# Tuning a minibinder against a thioesterase domain

The target is a thioesterase domain-containing protein from Alphaproteobacteria, and the sequence shown may be just one domain of it.

Target sequence: MSSPNALNRELHRSLPEGSRIHERPRLEDYPLHTTEKLRFADTDCNGHISNAVFAVCCQNARMELLHAPQRVPVPINAQFVIARLEIDFLGEMHWPGEVMIGSRCDHVGRSSLLMTQALFVDGRCAANARSTVVLMDRATRRAAPLPPETALALRGFCALPNGNGPVHSHWPGQEE

The binder is a 77-residue minibinder with a three-stranded sheet.

Starting sequence: GFERVKLPVNLESESESENAVSEILEILAAPTSDGRVIVIIRFRLKSGKGVQLPYLIPKDEKNEEEQIMKAIKELFN

The two are predicted to dock like this:
Amino acid sequence: MSSPNALNRELHRSLPEGSRIHERPRLEDYPLHTTEKLRFADTDCNGHISNAVFAVCCQNARMELLHAPQRVPVPINAQFVIARLEIDFLGEMHWPGEVMIGSRCDHVGRSSLLMTQALFVDGRCAANARSTVVLMDRATRRAAPLPPETALALRGFCALPNGNGPVHSHWPGQEE
Amino acid sequence: GFERVKLPVNLESESESENAVSEILEILAAPTSDGRVIVIIRFRLKSGKGVQLPYLIPKDEKNEEEQIMKAIKELFN
Repeated sequence: MSSPNALNRELHRSLPEGSRIHERPRLEDYPLHTTEKLRFADTDCNGHISNAVFAVCCQNARMELLHAPQRVPVPINAQFVIARLEIDFLGEMHWPGEVMIGSRCDHVGRSSLLMTQALFVDGRCAANARSTVVLMDRATRRAAPLPPETALALRGFCALPNGNGPVHSHWPGQEE
Repeated sequence: GFERVKLPVNLESESESENAVSEILEILAAPTSDGRVIVIIRFRLKSGKGVQLPYLIPKDEKNEEEQIMKAIKELFN
């Protein structure tokens, strides 16, 4: 890991709780944006959007990234499966309204990837999410290595280094 | 490796949102091991932030530039 952008994000995540968490993700930090219309049926007994709906929003946006044949080639004999979803609930969502979900890939491993997502209502971050996704062979039900073209495409979902600086051929977050 | 693609892009987003596309920064293309072409489109949002997205050229497509322009137009949507 040698990308200044990736290092900067890591340092920011490790800082004390203070004021920095509340200023963290901006929708502009994500290359892929998904809009979901909130439904009245999504409200819980407290008048807020149910926590379970946050996970559904994450799932829908994740599938937009992973199940996009003009962006991500997936071997016919394999499929992506989620191994872990972590959600930090940072604010409430209310009906009526829309939620915007930002999605990106922060790391691409041998058979897996780490997706980072955030949910925004009215420009405020309501949640952060991290998902571990694994490519699975359909027949064996075991992890399968990502084909080179698949890994290359997944690494393409990222934010660029800050500003209008020189554009490098090296991708941010490219693993060694 | 990736080669830089030069295309004239004269599009503007009608949206004033900070998250709407402001300009295309760079278009990179490379062959994939399965005989397709992957295109990385780097662009700036009206907020000033840079991001990139991948696109795959359809396997039997003979007009690479037309497909790249289609993907770019969708970004300005």

The site on the target brings together three segments. Leu27 to His33 opens with the acidic Glu28 and Asp29 and leads into a strand. Gln70 to Pro73 is a loop. Glu149 to Leu160 runs from a helix into a largely nonpolar loop, where the binder's third strand pairs with the target's backbone.

All structures and binding effects here are computed rather than measured, so they may be mistaken. Each round tests one substitution against the baseline, the best design up to that point.

## Round 1: Leu25Thr

Leu25Thr presumably makes the binder far inferior to the baseline at binding the target. Leu25, in the binder's first strand, only grazes the target's Leu160, yet with the smaller, more polar threonine no reliable complex is predicted. So faint a contact does not explain the loss, and the leucine may instead support the binder's own fold.

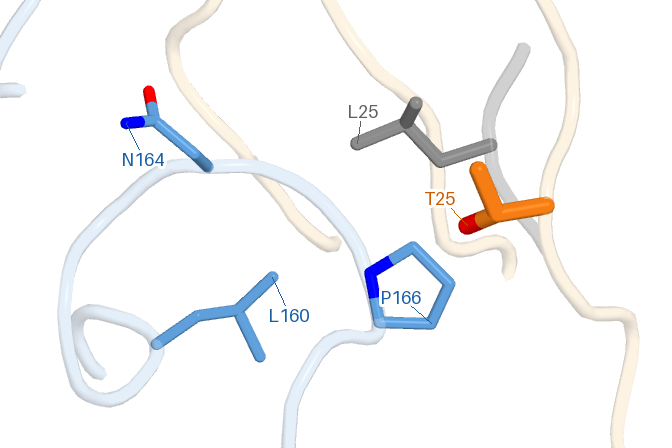
Leu25Thr near the target's Leu160, Asn164 and Pro166, with the old side chain in gray, the new one in orange and target residues in blue. In every panel, a dashed line is a polar contact in that particular model; only those that persist from model to model count as bonds in the text.

## Round 2: Glu26Leu

On this prediction, Glu26Leu would make binding much weaker. The binder's Glu26, also in the first strand, just brushes the target's Val167. Leucine might seem a natural partner for valine, but the variant finds no convincing position on the target. The contacts offer no clear reason.

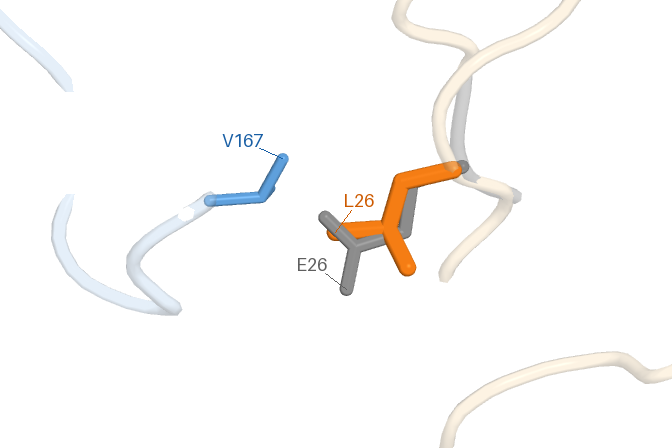
Glu26Leu, laid onto the earlier design's pose, near the target's Val167.

## Round 3: Phe2Leu

The Phe2Leu form of the binder is predicted to grip the target more tightly. Phe2, in the binder's N-terminal loop, rests against the target's Leu152. Leucine keeps that contact and also reaches Trp171, which suggests that a smaller, more flexible hydrophobic group fits this spot better.

Elsewhere, the binder's Ser33 gains a backbone hydrogen bond to the target's Glu149 and Ile38 settles against the same residue, while Gly50 loses its backbone bond to the target's Leu160. The benefit may therefore come partly from a shift across the interface. Phe2Leu becomes the baseline.

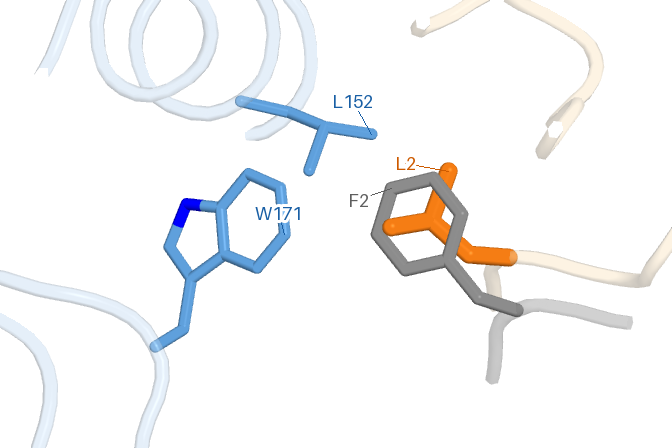
Phe2Leu beside the target's Leu152 and Trp171.

## Round 4: Pro54Lys

The Pro54Lys variant is expected to engage the target far less strongly than the baseline does. Pro54, in the binder's third strand, nestles against the target's Ala153, Gly156 and Phe157, and its backbone forms a hydrogen bond to Arg71. With lysine, no dependable complex emerges. A long, charged side chain probably suits this close, nonpolar surface poorly.

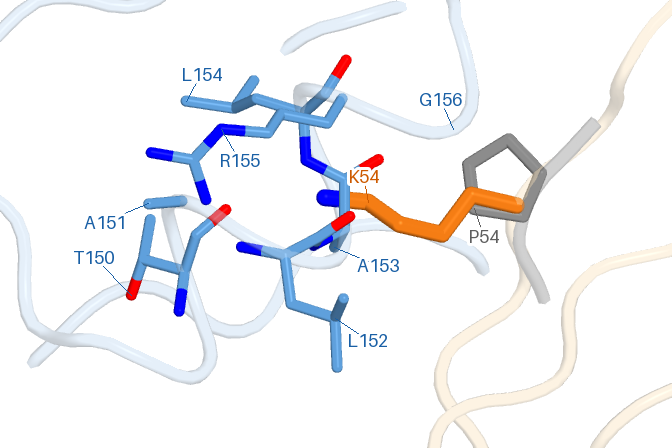
Pro54Lys, laid onto the earlier design's pose, with the target's Thr150 to Gly156.

## Round 5: Pro54Tyr

In short, the forecast for Pro54Tyr is much worse. Tyrosine also replaces the compact ring that fits against the target's Ala153, Gly156 and Phe157, and again the binder cannot be placed with confidence. Since an uncharged residue fares as badly as lysine, the likelier shared cause is excess size or the loss of proline's backbone constraint.

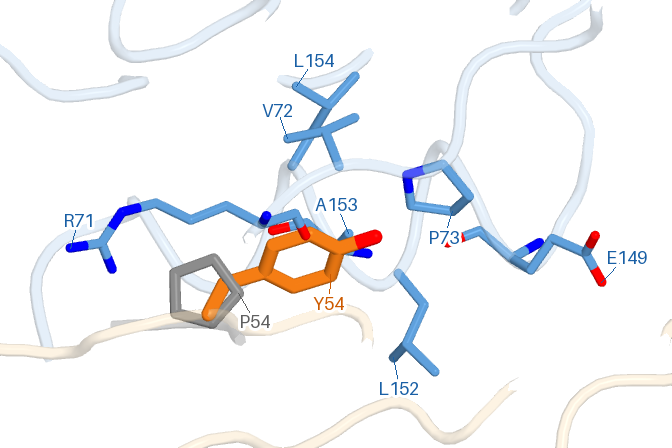
Pro54Tyr, laid onto the earlier design's pose, with the target's Arg71 to Pro73, Glu149 and Leu152 to Leu154.

## Round 6: Leu28Val

As a partner for the target, Leu28Val is predicted to fall far below the baseline. Leu28, in the binder's first strand, has no lasting contact with the target, yet shortening it to valine leaves the binding geometry unresolved. The contacts cannot account for this, though an effect on the binder's internal packing is possible.

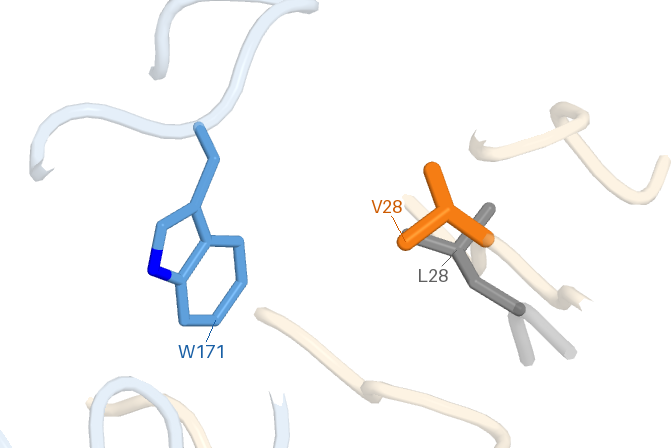
Leu28Val with the target's Trp171.

## Round 7: Glu26Thr

By this calculation, Glu26Thr would greatly weaken binding. Threonine usually sits comfortably in a strand, and the binder's glutamate has only a marginal contact with the target's Val167, but no trustworthy complex results. Both a polar and a hydrophobic replacement now fare badly, so the glutamate's charge may matter in a way the contacts do not reveal.

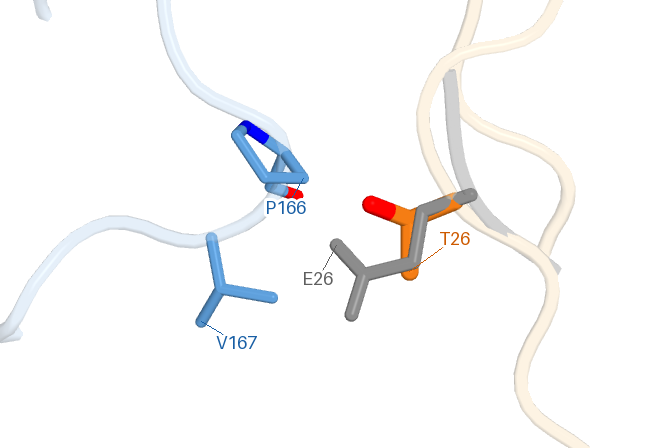
Glu26Thr, laid onto the earlier design's pose, near the target's Pro166 and Val167.

## Round 8: Leu53Asn

With Leu53Asn, the binder's modelled grip is far looser. Leu53, in its third strand, lies against the target's Pro31 and Phe157, and the asparagine variant has no well-defined placement. Asparagine is close to leucine in size, but its amide needs hydrogen-bond partners that these nonpolar rings are unlikely to supply.

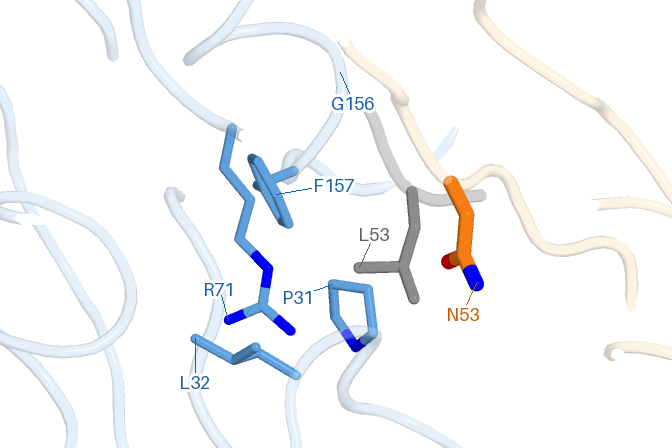
Leu53Asn among the target's Pro31, Leu32, Arg71, Gly156 and Phe157.

## Round 9: Arg4Leu

The Arg4Leu variant is predicted to engage the target much more weakly than the baseline. Arg4, in the binder's N-terminal loop, makes no persistent contact with the target, but replacing it with leucine leaves no credible bound arrangement. Nothing in the contacts explains the result.

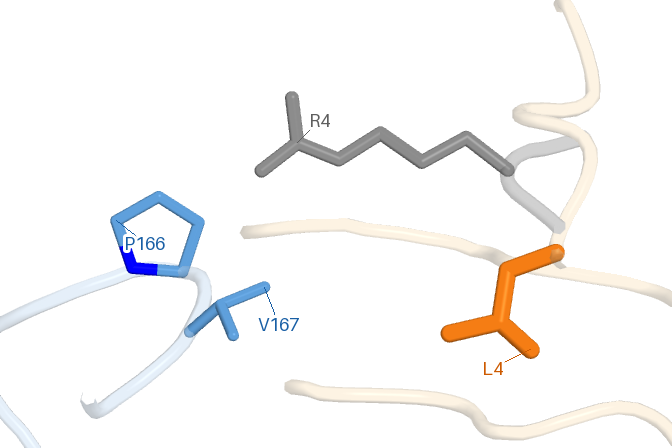
Arg4Leu, laid onto the earlier design's pose, near the target's Pro166 and Val167.

## Round 10: Leu45Tyr

In a word, the prediction for Leu45Tyr is better. Leu45, in the binder's second strand, leans on the target's Glu28. Tyrosine keeps that contact, extends to His33, and forms hydrogen bonds to His33 and the backbone of Tyr30. A ring tipped with a hydroxyl seems well suited to this partly polar edge, where leucine can offer only packing.

Nearby, the binder's Asn19 and Ser47 give up their hydrogen bonds to the target's Glu28, although Ser47 now rests against it. The trade is favorable overall, and Phe2Leu/Leu45Tyr becomes the baseline.

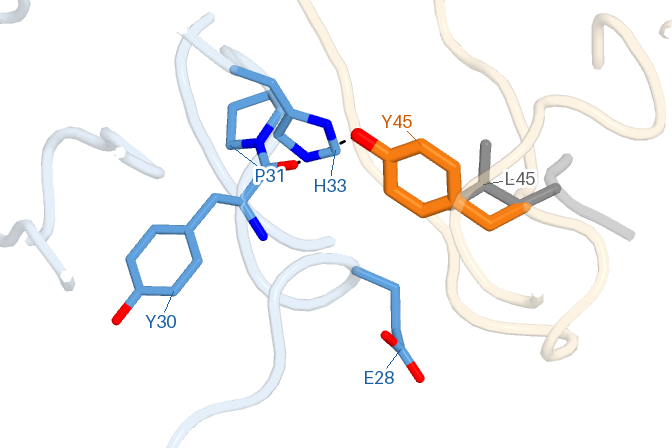
Leu45Tyr with the target's Glu28, Tyr30, Pro31 and His33.

## Round 11: Lys70Glu

Lys70Glu presumably leaves the binder on par with the baseline. Position 70 lies in the binder's helix, and neither lysine nor glutamate holds a contact with the target. Even a charge reversal appears to be tolerated here, but with no gain it is not carried forward.

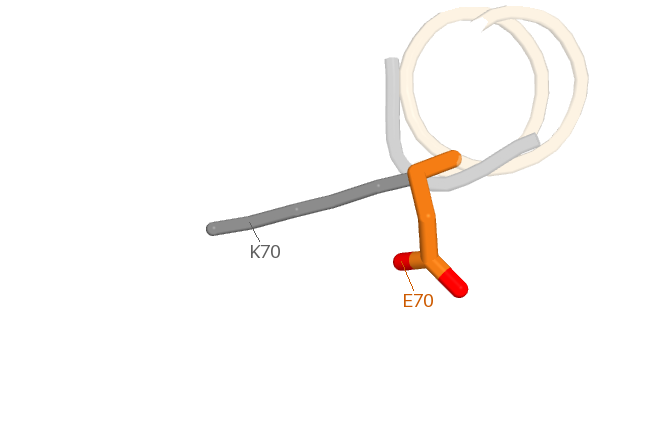
Lys70Glu, with no target residue close enough to be drawn.

## Round 12: Tyr55Trp

According to the prediction, Tyr55Trp would make binding about the same. Both aromatic side chains lie against the target's Arg71 from the binder's third strand. The binder's Leu56 picks up a backbone hydrogen bond with the target's Gln70, but the larger ring finds no new partner. Tyrosine seems sufficient here, and it stays.

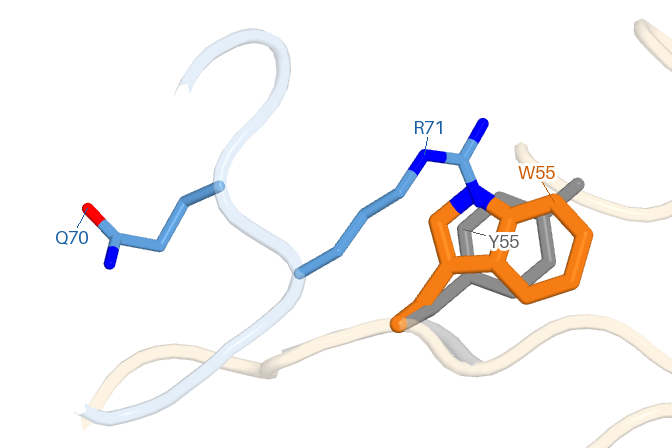
Tyr55Trp beside the target's Gln70 and Arg71.

## Round 13: Thr32Phe

The Thr32Phe form is expected to hold the target about as tightly as the baseline does. Thr32, in the binder's first strand, touches the target's Glu149, and phenylalanine adds Pro73. The binder's Leu56 also gains contacts with the target's Gln70 and Val72.

However, the binder's Ile38 loses the target's Pro73 and Glu149, and its Leu53 loses the target's Leu32. The ring appears mostly to take over surface that a neighbor already covers. The baseline is unchanged.

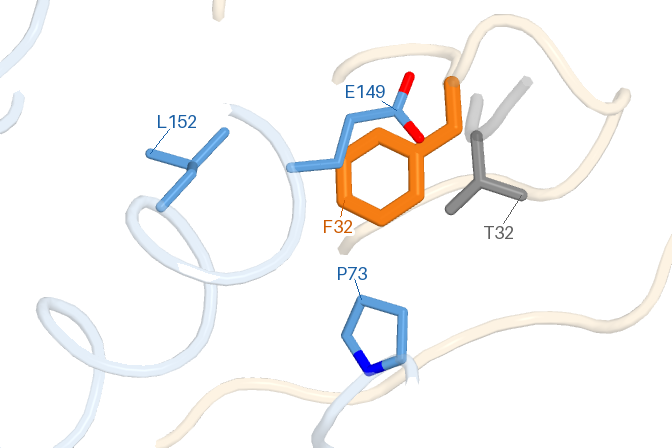
Thr32Phe with the target's Pro73, Glu149 and Leu152.

## Round 14: Leu56Met

The Leu56Met variant is modelled as engaging the target less strongly than the baseline. Leu56, in the binder's third strand, lies along the target's Gln70, Arg71 and Pro73. Methionine keeps these contacts and adds a backbone hydrogen bond with Gln70.

Meanwhile, the binder's Ile38 exchanges the target's Pro73 for Leu152, and its Asp34 comes close to the target's like-charged Glu149. That repulsion, or methionine's greater flexibility, may outweigh the new bond. Leucine is kept.

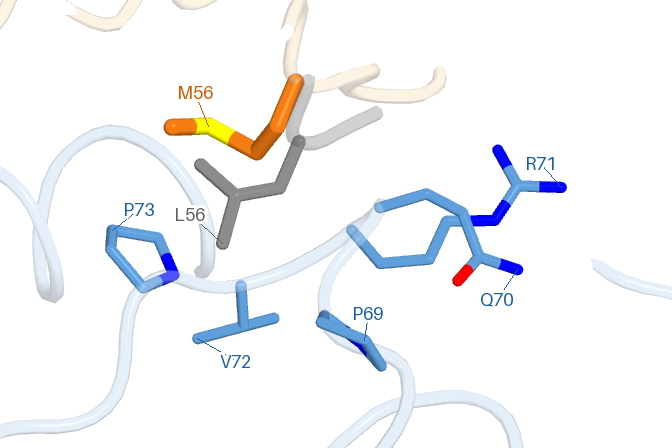
Leu56Met along the target's Pro69 to Pro73.

## Round 15: Leu53His

Summed up briefly, the outlook for Leu53His is far worse. In the current baseline, the binder's Leu53 touches the target's Pro31, Leu32, Arg71 and Phe157, and pairs through its backbone with Gly156. Histidine keeps all of these except Leu32.

Around it, the binder's Pro54 loses its hydrogen bond to the target's Arg71, Ile38 slips from Pro73 and Ala153 toward Leu152, and Asp34 approaches Glu149. As with asparagine, a polar group probably sits badly in this mostly hydrophobic patch.

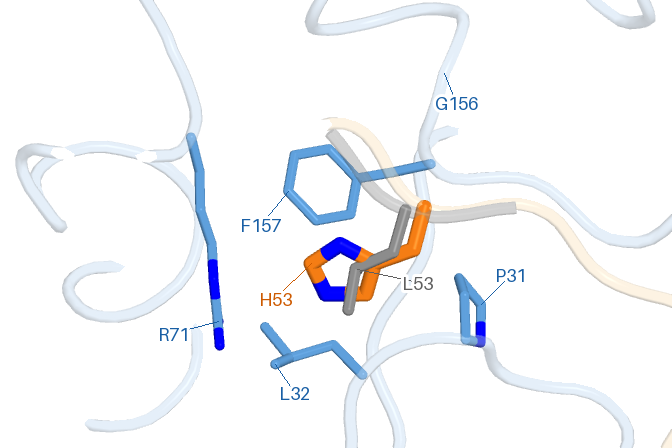
Leu53His among the target's Pro31, Leu32, Arg71, Gly156 and Phe157.

## Round 16: Ile38Trp

For binding the target, Ile38Trp is presumably far inferior to the baseline. Ile38, in the binder's second strand, fits against the target's Pro73, Glu149 and Ala153. With tryptophan, the prediction settles on no reliable complex. The space between the target's loop and helix is probably too narrow for its large ring system.

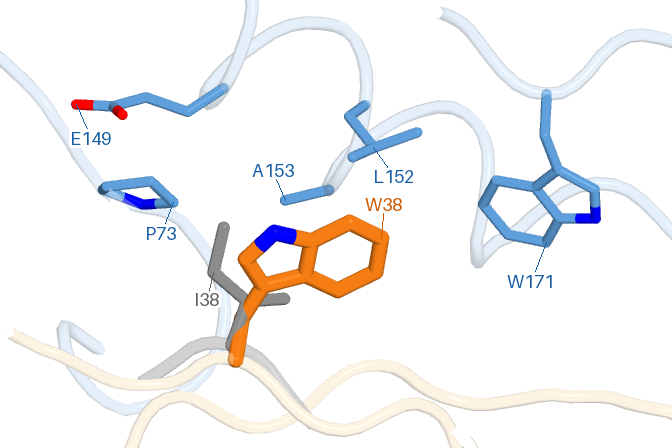
Ile38Trp with the target's Pro73, Glu149, Leu152, Ala153 and Trp171.

## Round 17: Arg42Phe

On this prediction, Arg42Phe would weaken binding. Arg42, in the binder's second strand, rests on the target's Leu160. Phenylalanine keeps that contact and adds Pro166 and Trp171, while the binder's Leu2 reaches the target's Pro172. The added contacts leave the decline unexplained, although arginine's charge may help the binder itself. Arginine stays.

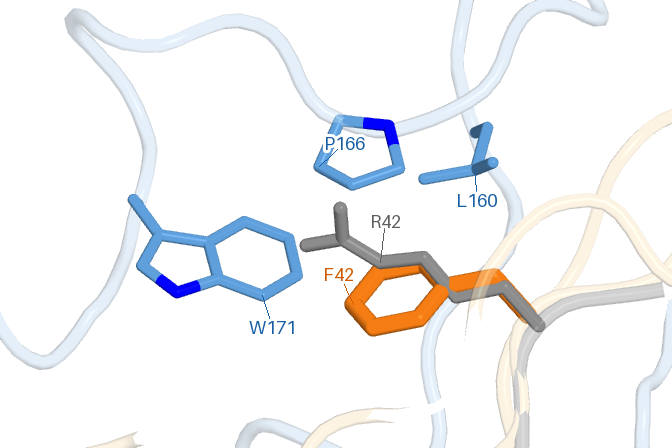
Arg42Phe with the target's Leu160, Pro166 and Trp171.

## Round 18: Leu53Tyr

The Leu53Tyr form is computed to grip the target less tightly. Like histidine, tyrosine keeps the target's Pro31, Arg71, Gly156 and Phe157 but loses Leu32. It adds a hydrogen bond to Arg71, and the binder's Tyr55 forms one to the target's Gln70.

Once again, though, the binder's Pro54 loses its bond to the target's Arg71, and Ile38 leaves Pro73 and Ala153. Tyrosine costs less than asparagine or histidine, perhaps because it offers more nonpolar surface, but leucine's shape seems to fit best and is retained.

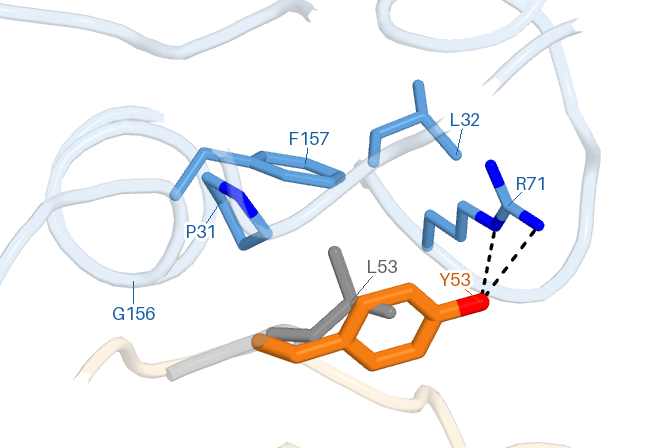
Leu53Tyr among the target's Pro31, Leu32, Arg71, Gly156 and Phe157.

## The resulting design

The best design is Phe2Leu/Leu45Tyr. It is predicted to bind far better than the starting design, and its interface is modelled with confidence.

Final sequence: GLERVKLPVNLESESESENAVSEILEILAAPTSDGRVIVIIRFRYKSGKGVQLPYLIPKDEKNEEEQIMKAIKELFN

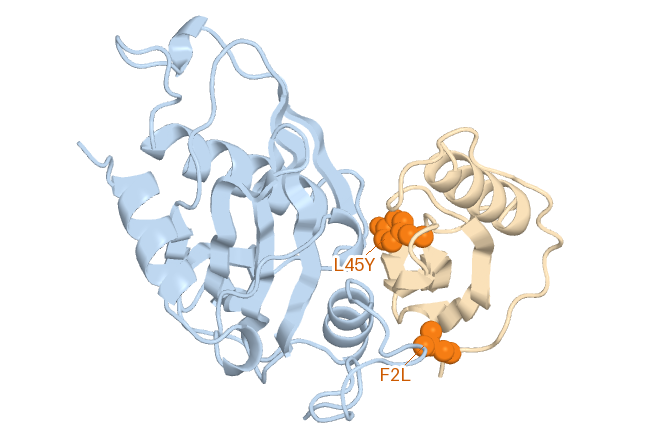
The whole final complex, with the target in pale blue, the binder in pale orange and the Phe2Leu and Leu45Tyr side chains as orange spheres.

## What this target wants from a binder

The predictions favor a binder strand that pairs with the target's backbone, here Gly50, Gln52 and Leu53 opposite the target's Leu160, Cys158 and Gly156. Around that pairing they favor compact hydrophobic side chains: leucine at binder position 53 against Pro31 and Phe157, proline at 54 against Ala153 and Gly156, isoleucine at 38 between Pro73 and Ala153, and leucine at 56 along the Gln70 loop.

The predicted gains lie at the edges. Binder position 2 prefers leucine to phenylalanine beside the target's Leu152, and position 45 prefers tyrosine, which can hydrogen-bond to His33 and the backbone of Tyr30. Binder positions 32, 55 and 70 accept the substitutions tried without benefit.

The predictions argue against polar or aromatic replacements at binder position 53, bulky ones at 38 and 54, methionine at 56 and phenylalanine at 42. They also favor keeping the binder's Arg4, Leu25, Glu26 and Leu28, which have little or no contact with the target yet tolerate none of the changes tested. Against this target, a close fit that preserves neighboring contacts appears to count for more than simply touching more residues.